# Designing an antibody Fv against a MADF domain-containing protein

Target, a MADF domain-containing protein: MSSKLFDTIEFLKSYEEHPCLWNKTIPDFHNRLKRDAAEEQLLPISGLANIKELHAKIRSIRGTYNQEVAKINKSMRTGSGTSDIYKPKLQWFSYADSFLRKNVDLNMQTESNLVS

Starting antibody Fv: VH: DVQLQESGPSLVKPSQTLSLTCSVTGDPYLVPYLSWIRKFPGNRLEYMGFVKRSGHTFYNPSLKSRISITRDTSKNQYYLDLNSVTTEDTATYYCANLSLDYWGQGTLVTVSA VL: DIVLTQSPATLSVTPGNSVSLSCRASQSVGSALHWYQQKSHESPRLLIKYADTLHSGIPSRFSGSGSGTDFTLSINSVETEDFGMYFCQQMLKGVFTFGGGTKLEIK

Predicted structure:
């Protein structure tokens, strides 16, 4: 059941454009100045009222995403075939999964995905 | 650090298109979204809109039929076009990042016959 | 549309005294209210972000408070370089509006 008060897919599209906020494989992820600047650019278009709410929303989205990945992983260990794999029902999961799971030993082209 | 600079004509005739350029130097990661703002005589500020580096835009609804904001990422330049201007469009035009903590110096554009 | 009303329109002060500038929103903006200073012939300068957070490089004599609809910018012990225009601005869900400004001038 999706929330009509907050468009999580539209938020994720904007969040993806700021790899320093989510891509642990790049140096900018540890750059406080660049992370702060990215958050200040993201907050006005998110519809959230302050930076504390933005942090809470990101934590909530990332936490929910990680829980869904954990369910998938558990079903892979206990399932007898691919039809037993847990399938997330969140409308935004596949979008989040397109860029958040890429952190694990993959070449990331996050900048090219944000630049047209 | 980043620097922004507006350029373009200082005089435009009514009914023509006002066209301005914002040149961005320094770290482009600090300006992922580029905004245009104008200040009218009498010190009223108006936010005009922004463009993402991807080319997606947001426009102030009051200007939506007349405004176009574009960019050329290879030149690190951003463009404002405002169509069908009147004398009421006389203002100082600024470019800035979305959070409005980096501003250009502004350029005065007068619309006069 | 959200309307930001600043008062007073003009505020005369002797350097060394403290002042408060008011910004009222026509509907709640939470803490998404920012303050700018603009001196003659200069670009606007961000002072306070998100109601109460001092921007980097801004003197500590500036402070902000408020939430919802009523916001205040305070300048403790005004200095001569503080004279100029002050604007509040809100940026909720991409709807961007500025207040009409307060002119701070020498008394």
């Amino acid at each position: 059941m999706s929330s009509k008060l907050f468009d999580t897919i539209e938020f994720l599209k904007s969040y993806e454009e700021h790899p320093c906020l989510w891509n642990k494989t790049i140096p900018d992820f540890h750059n406080r100045l660049k992370r702060d600047a990215a958050e200040e650019q993201l907050l006005p278009i998110s519809g959230l009222a302050n930076i504390k709410e933005l942090h809470a929303k990101i934590r909530s989205i990332r936490g929910t995403y990680n829980q869904e990945v954990a369910k998938i992983n558990k079903s892979m260990r206990t399932g007898s075939g691919t039809s037993d794999i847990y399938k997330p029902k969140l409308q935004w999961f596949s979008y989040a999964d397109s860029f958040l799971r890429k952190n694990v030993d993959l070449n990331m082209q996050t900048e090219s995905n944000l630049v047209s | 650090d980043v620097q922004l600079q507006e350029s373009g004509p200082s005089l435009v005739k009514p009914s023509q298109t006002l066209s301005l350029t914002c040149s961005v130097t320094g770290d482009p990661y600090l300006v992922p979204y580029l905004s245009w703002i104008r200040k009218f005589p009498g010190n009223r500020l108006e936010y005009m809109g922004f463009v993402k580096r991807s080319g997606h835009t947001f426009y102030n609804p009051s200007l939506k039929s007349r405004i176009s904001i574009t960019r050329d990422t290879s030149k690190n330049q951003y463009y404002l076009d405002l169509n069908s201007v009147t004398t009421e469009d006389t203002a100082t035009y600024y470019c800035a990042n979305l959070s409005l903590d980096y501003w250009g110096q502004g350029t005065l554009v007068t619309v006069s016959a | 549309d959200i309307v930001l009303t600043q008062s007073p329109a003009t505020l005369s002060v002797t350097p060394g005294n403290s002042v408060s500038l008011s910004c009222r929103a026509s509907q709640s903006v939470g803490s998404a209210l920012h303050w700018y200073q603009q001196k003659s012939h200069e670009s606007p300068r961000l002072l306070i972000k998100y109601a109460d957070t001092l921007h980097s490089g801004i003197p500590s004599r500036f402070s902000g408070s408020g939430s919802g609809t009523d916001f205040t910018l305070s300048i403790n012990s005004v200095e001569t370089e503080d004279f100029g225009m002050y604007f509040c601005q809100q940026m909720l869900k991409g709807v961007f509006t500025f207040g009409g400004g307060t002119k701070l001038e020498i008394k």

The site is mostly helical, with charged and polar residues (Glu17, His18, Lys34, Glu40, Gln41) beside a nonpolar stretch (Leu43, Pro44, Ile45). Antibody residues are marked heavy or light and numbered sequentially along each chain; all others belong to the target. Every structure and binding change here is computed, not observed. Each design is compared with the reference, the best so far.

## Design 1

Is heavy R53L deleterious to binding?

Prediction: No, it is highly advantageous. In CDR-H2, heavy Arg53 has no stable contact, whereas leucine packs on Glu17, plausibly against the nonpolar stem of that side chain. The mutation carries forward.

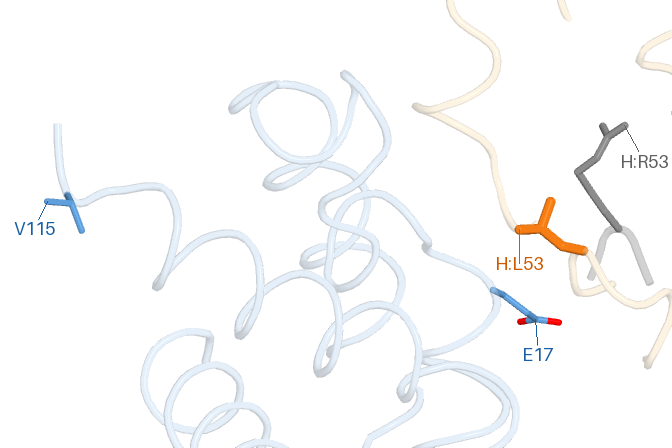
Heavy R53L near Glu17, with the old side chain gray, the new one orange and target residues blue. Here and below, any dashes link polar atoms that lie close in one sampled model; the text follows the consensus of the predictions, so the two can differ.

## Design 2

After heavy Y33W, does the antibody bind more or less avidly?

Prediction: Much less avidly, it seems. In CDR-H1, heavy Tyr33 hydrogen-bonds to Glu17 and His18. Tryptophan packs more widely, reaching Ser14 and Leu42, but loses the His18 bond, and heavy Leu98 leaves Pro44. The larger ring may fit these surroundings poorly.

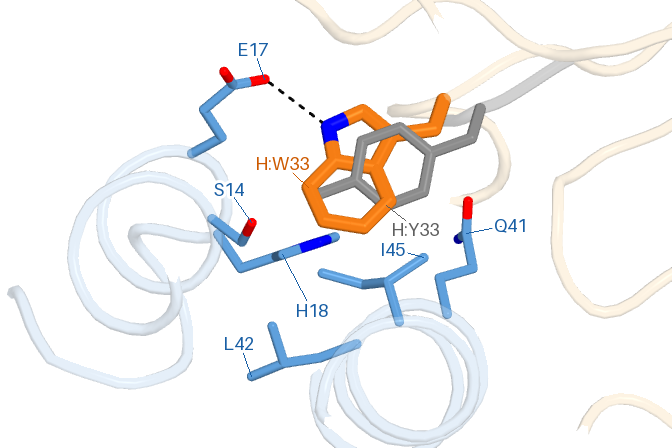
Heavy Y33W among Ser14, Glu17, His18, Gln41, Leu42 and Ile45.

## Design 3

Is the light K49Y variant a stronger or weaker binder than the reference?

Prediction: A far weaker one. Light Lys49, a framework residue, forms a salt bridge with Glu40 that neutral tyrosine cannot. The variant has no reliable pose, so the lost charge is only a likely cause.

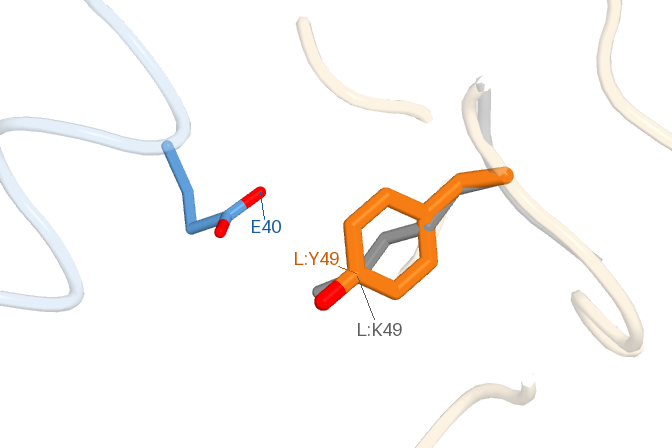
Light K49Y beside Glu40, with the variant laid onto the reference pose.

## Design 4

Does heavy Y33I harm binding?

Prediction: Yes, severely. Isoleucine has neither the ring that packs on His18, Gln41 and Ile45 nor a hydrogen-bonding group. Either loss could matter, but the variant cannot be placed with confidence.

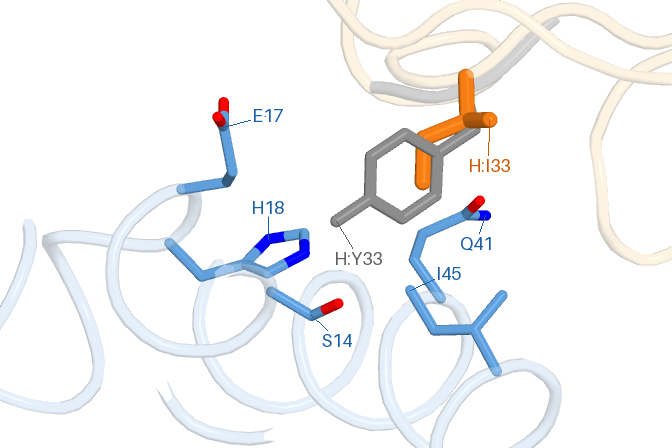
Heavy Y33I near Glu17, His18, Gln41 and Ile45.

## Design 5

With heavy L53P + light Y50F, is binding more or less avid?

Prediction: Less avid, it seems. Heavy Pro53 still packs on Glu17. In CDR-L2, light Phe50 keeps Leu43 but trades Ala49 for Glu40 and Ile51. Heavy Ser99 also loses its hydrogen bonds to Gln41. Either a stiffened loop or the missing hydroxyl could be responsible.

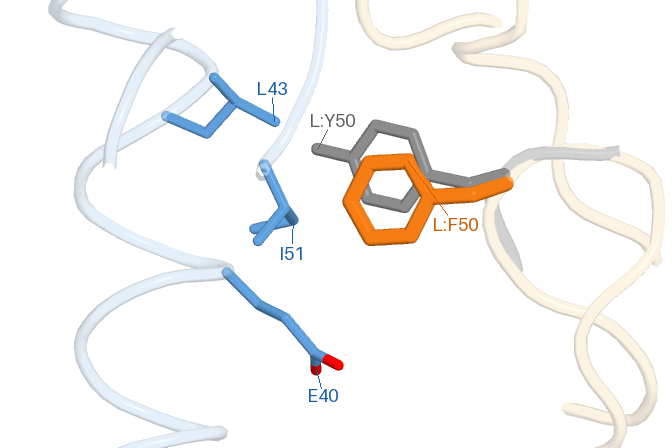
Light Y50F near Glu40, Leu43 and Ile51, with the old binder laid onto the new pose.

## Design 6

Which better describes heavy Y29F + P32N: a stronger binder or a weaker one?

Prediction: Neither; it binds about equivalently. In CDR-H1, heavy Phe29 adds Leu33 to its packing on Lys34 and Ala37, and heavy Asn32 hydrogen-bonds to His18. Both gain backbone bonds to Gln41 while CDR-H3 loses its own, so the changes may cancel. The reference stands.

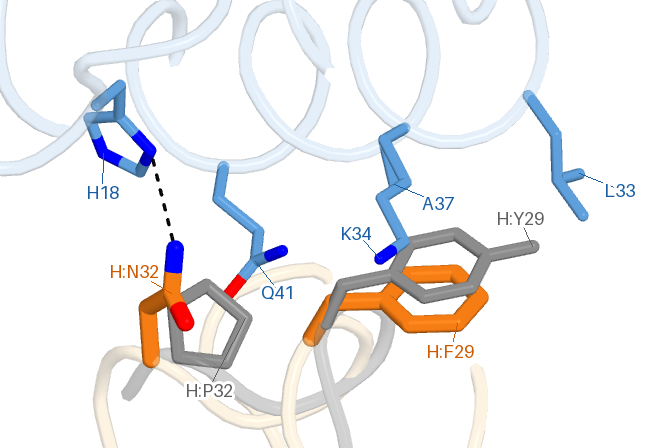
Heavy Y29F + P32N near His18, Leu33, Lys34, Ala37 and Gln41.

## Design 7

Is heavy Y29W + P32V deleterious?

Prediction: No, it is advantageous. Heavy Trp29 leaves Lys34 and Ala37 for Pro19, whose ring suits an aromatic partner. Heavy Val32 keeps the packing on His18 and Gln41 and, unlike proline, offers a backbone NH. Backbone bonding to Gln41 again shifts from CDR-H3 to CDR-H1, and heavy Asp27 forms a salt bridge with Lys34. Both mutations carry forward, their separate contributions unknown.

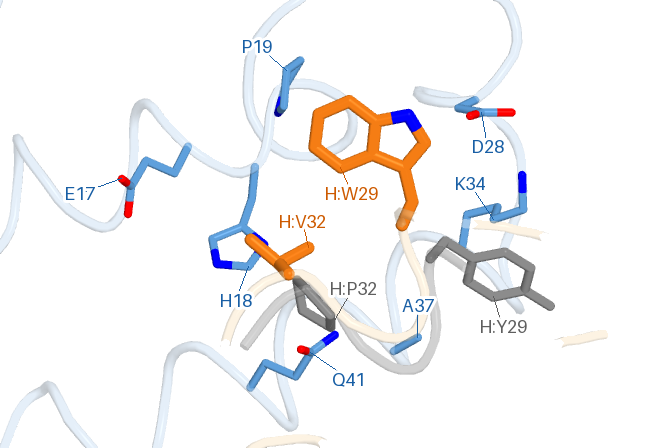
Heavy Y29W + P32V near His18, Pro19, Lys34, Ala37 and Gln41.

## Design 8

After heavy D27T + Y33R, does the antibody bind more or less avidly?

Prediction: Far less avidly, it appears. Threonine removes the CDR-H1 charge that pairs with Lys34, and arginine replaces a well-packed ring with a flexible, charged chain. No trustworthy pose emerges to show which matters more.

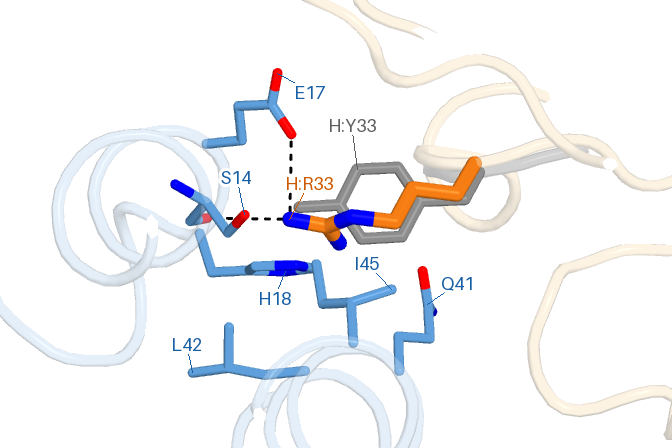
Heavy Y33R near Glu17, His18, Gln41 and Ile45.

## Design 9

Is heavy Y33W + S54K a stronger or weaker binder than the reference?

Prediction: A stronger one. In CDR-H2, heavy Lys54 keeps serine's backbone bond to Glu17, packs on it, and adds a salt bridge with Glu16. Heavy Trp33 again gives up the His18 hydrogen bond for wider packing, but now heavy Leu98 stays on Pro44. Since tryptophan fares badly in design 2, the lysine may outweigh its cost, or the altered CDR-H1 may accommodate it. Both mutations carry forward.

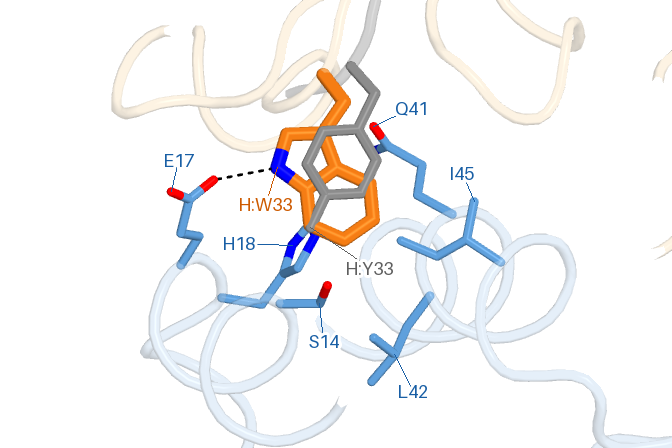
Heavy Y33W among Ser14, Glu17, His18, Gln41, Leu42 and Ile45.

## Design 10

Is heavy D27L + L53F detrimental to binding?

Prediction: Yes, strongly. Heavy Leu27 loses the Lys34 salt bridge and finds no lasting partner, while heavy Trp29 shifts off Pro19 toward Leu33, Lys34 and Ala37. Heavy Phe53 preserves leucine's contacts with Glu17, so suspicion falls on the lost charge, though neither mutation is tested alone.

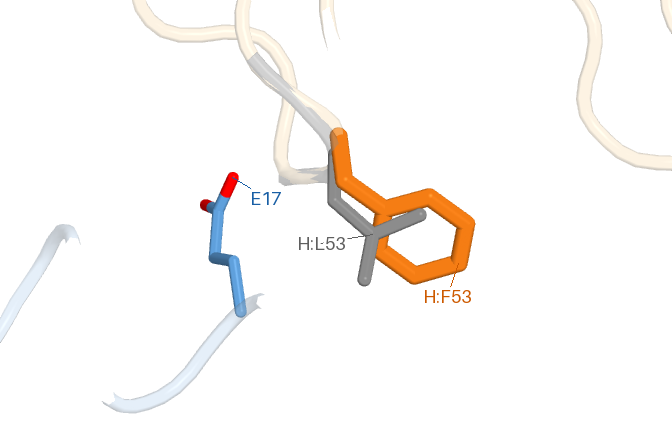
Heavy L53F beside Glu17.

## Design 11

Does heavy K52R + light Y50W make binding more or less avid?

Prediction: Much less avid, it seems. In CDR-H2, heavy Arg52 trades lysine's hydrogen bond to Ser14 for one to the Lys13 backbone and a salt bridge with Glu17. Light Trp50 still packs on Leu43. These contacts do not explain the drop.

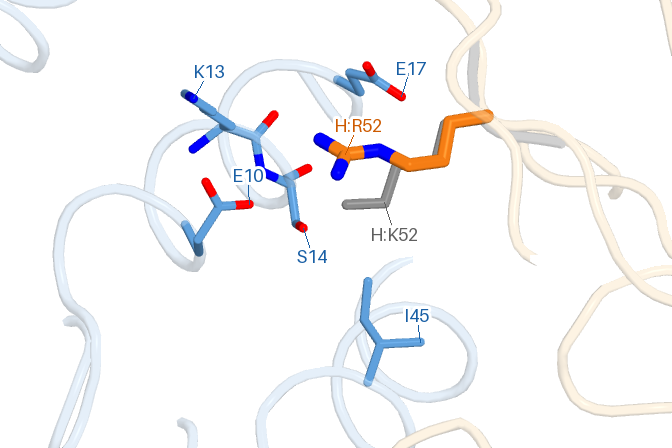
Heavy K52R near Lys13, Ser14 and Glu17.

## Design 12

Which is the heavy N97S variant: a stronger binder or a weaker one?

Prediction: Neither; it is roughly equivalent. In CDR-H3, heavy Asn97 only grazes Gln41 and the shorter serine makes no stable contact, so there is probably little to lose. The reference is kept.

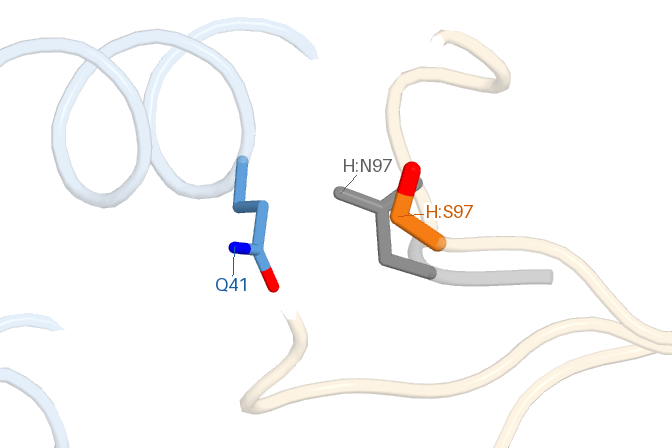
Heavy N97S near Gln41.

## Design 13

Is heavy L53N deleterious?

Prediction: Yes, it is. Asparagine is close to leucine in size and keeps the backbone bond to Glu17, but no longer packs against it. As in design 1, nonpolar contact appears to be what this position contributes.

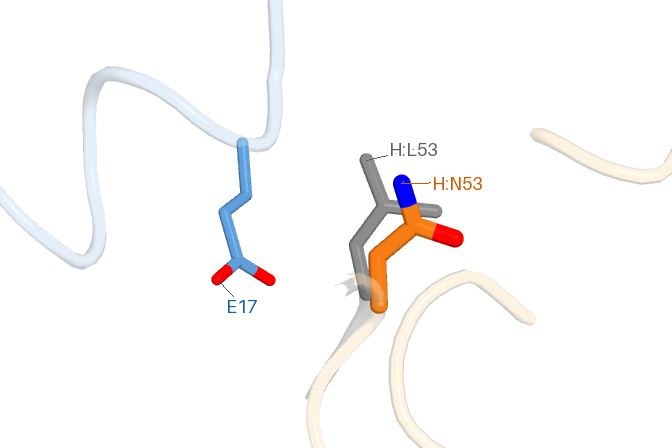
Heavy L53N beside Glu17.

## Design 14

After heavy F50L + light K93T, is the target bound more or less avidly?

Prediction: Much less avidly, it appears. In CDR-H2, heavy Phe50 packs on Ile45, which the smaller leucine scarcely reaches. In CDR-L3, light Thr93 loses lysine's backbone bond to Pro44 and packing on Gly47, merely brushing Met1. Both mutations may loosen the hold on this nonpolar stretch.

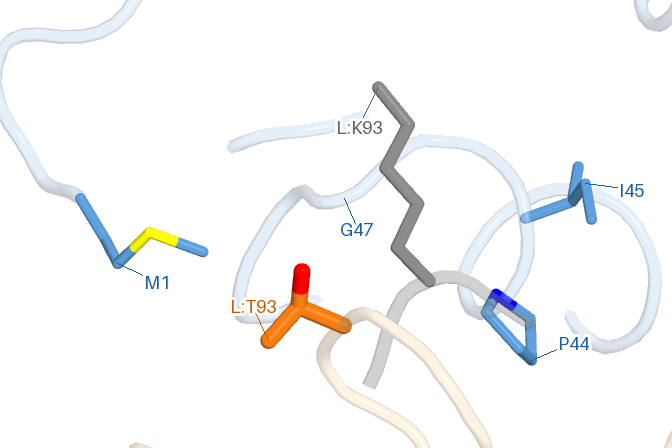
Light K93T with Met1, Pro44, Ile45 and Gly47.

## Design 15

Is heavy F50L + L98P a stronger or weaker binder than the reference?

Prediction: A much weaker one. Heavy Leu50 again fails to pack on Ile45. In CDR-H3, heavy Pro98 keeps leucine's contact with Gln41 but loses Pro44. The recurring loss at Ile45 implicates heavy F50L without isolating it.

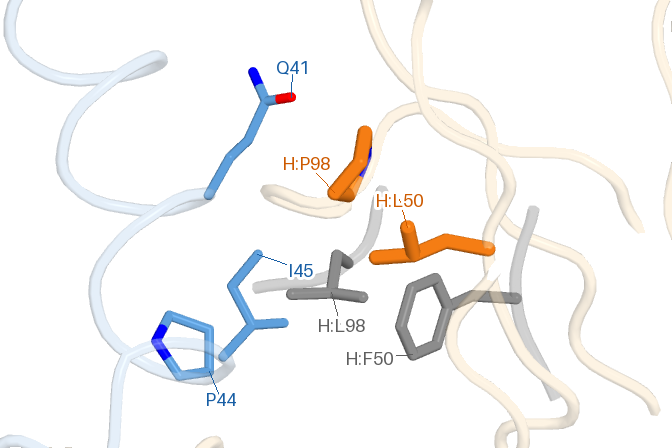
Heavy F50L + L98P near Gln41, Pro44 and Ile45.

## Design 16

Is heavy K52R alone deleterious?

Prediction: Yes, despite the conserved charge. Arginine keeps the Ser14 hydrogen bond, but heavy Lys54 loses its backbone bond to Glu17, so the bulkier group may disturb the loop. The steeper fall in design 11 suggests light Y50W adds its own cost.

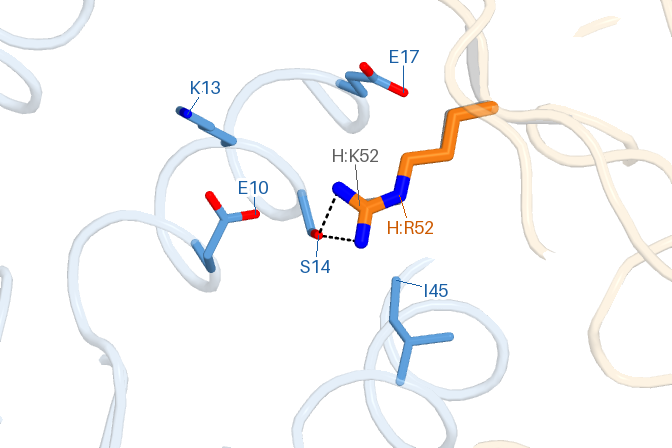
Heavy K52R near Ser14 and Glu17.

## The best design

Design 9, carrying heavy Y29W + P32V + Y33W + R53L + S54K, is predicted to bind far better than the starting antibody, with a moderately confident interface.

Final sequence: VH: DVQLQESGPSLVKPSQTLSLTCSVTGDPWLVVWLSWIRKFPGNRLEYMGFVKLKGHTFYNPSLKSRISITRDTSKNQYYLDLNSVTTEDTATYYCANLSLDYWGQGTLVTVSA VL: DIVLTQSPATLSVTPGNSVSLSCRASQSVGSALHWYQQKSHESPRLLIKYADTLHSGIPSRFSGSGSGTDFTLSINSVETEDFGMYFCQQMLKGVFTFGGGTKLEIK

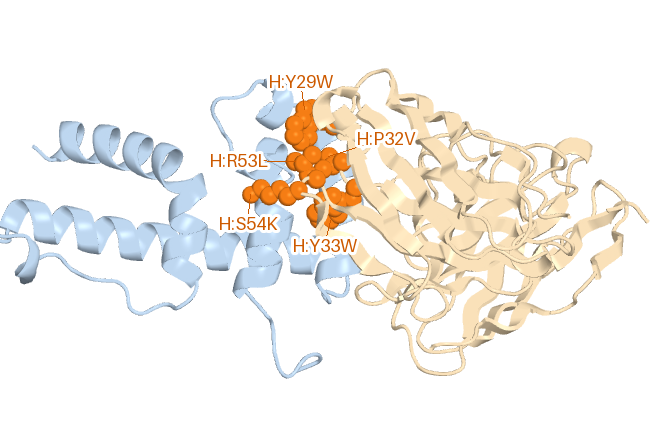
The final complex, target pale blue and antibody pale orange, with side chains that differ from the start as orange spheres.

## What this target wants

The predictions favor an aromatic ring at heavy 33, among Glu17, His18, Gln41 and Ile45; whether tryptophan can replace tyrosine depends on the accompanying mutations. They favor leucine at heavy 53 against Glu17, lysine over arginine at heavy 52, and, as a pair, heavy Trp29 on Pro19 and heavy Val32 on His18.

The best model also pairs opposite charges: light Lys49 with Glu40, heavy Asp27 with Lys34, and heavy Lys54 with Glu16. Heavy Phe50, heavy Leu98, light Tyr50 and light Lys93 cover the stretch from Leu43 to Gly47. Of these residues, only light Lys49 is tested singly.

The predictions argue against removing those salt bridges, shrinking the side chains over Pro44 and Ile45, or placing a polar residue at heavy 53 or a nonaromatic one at heavy 33.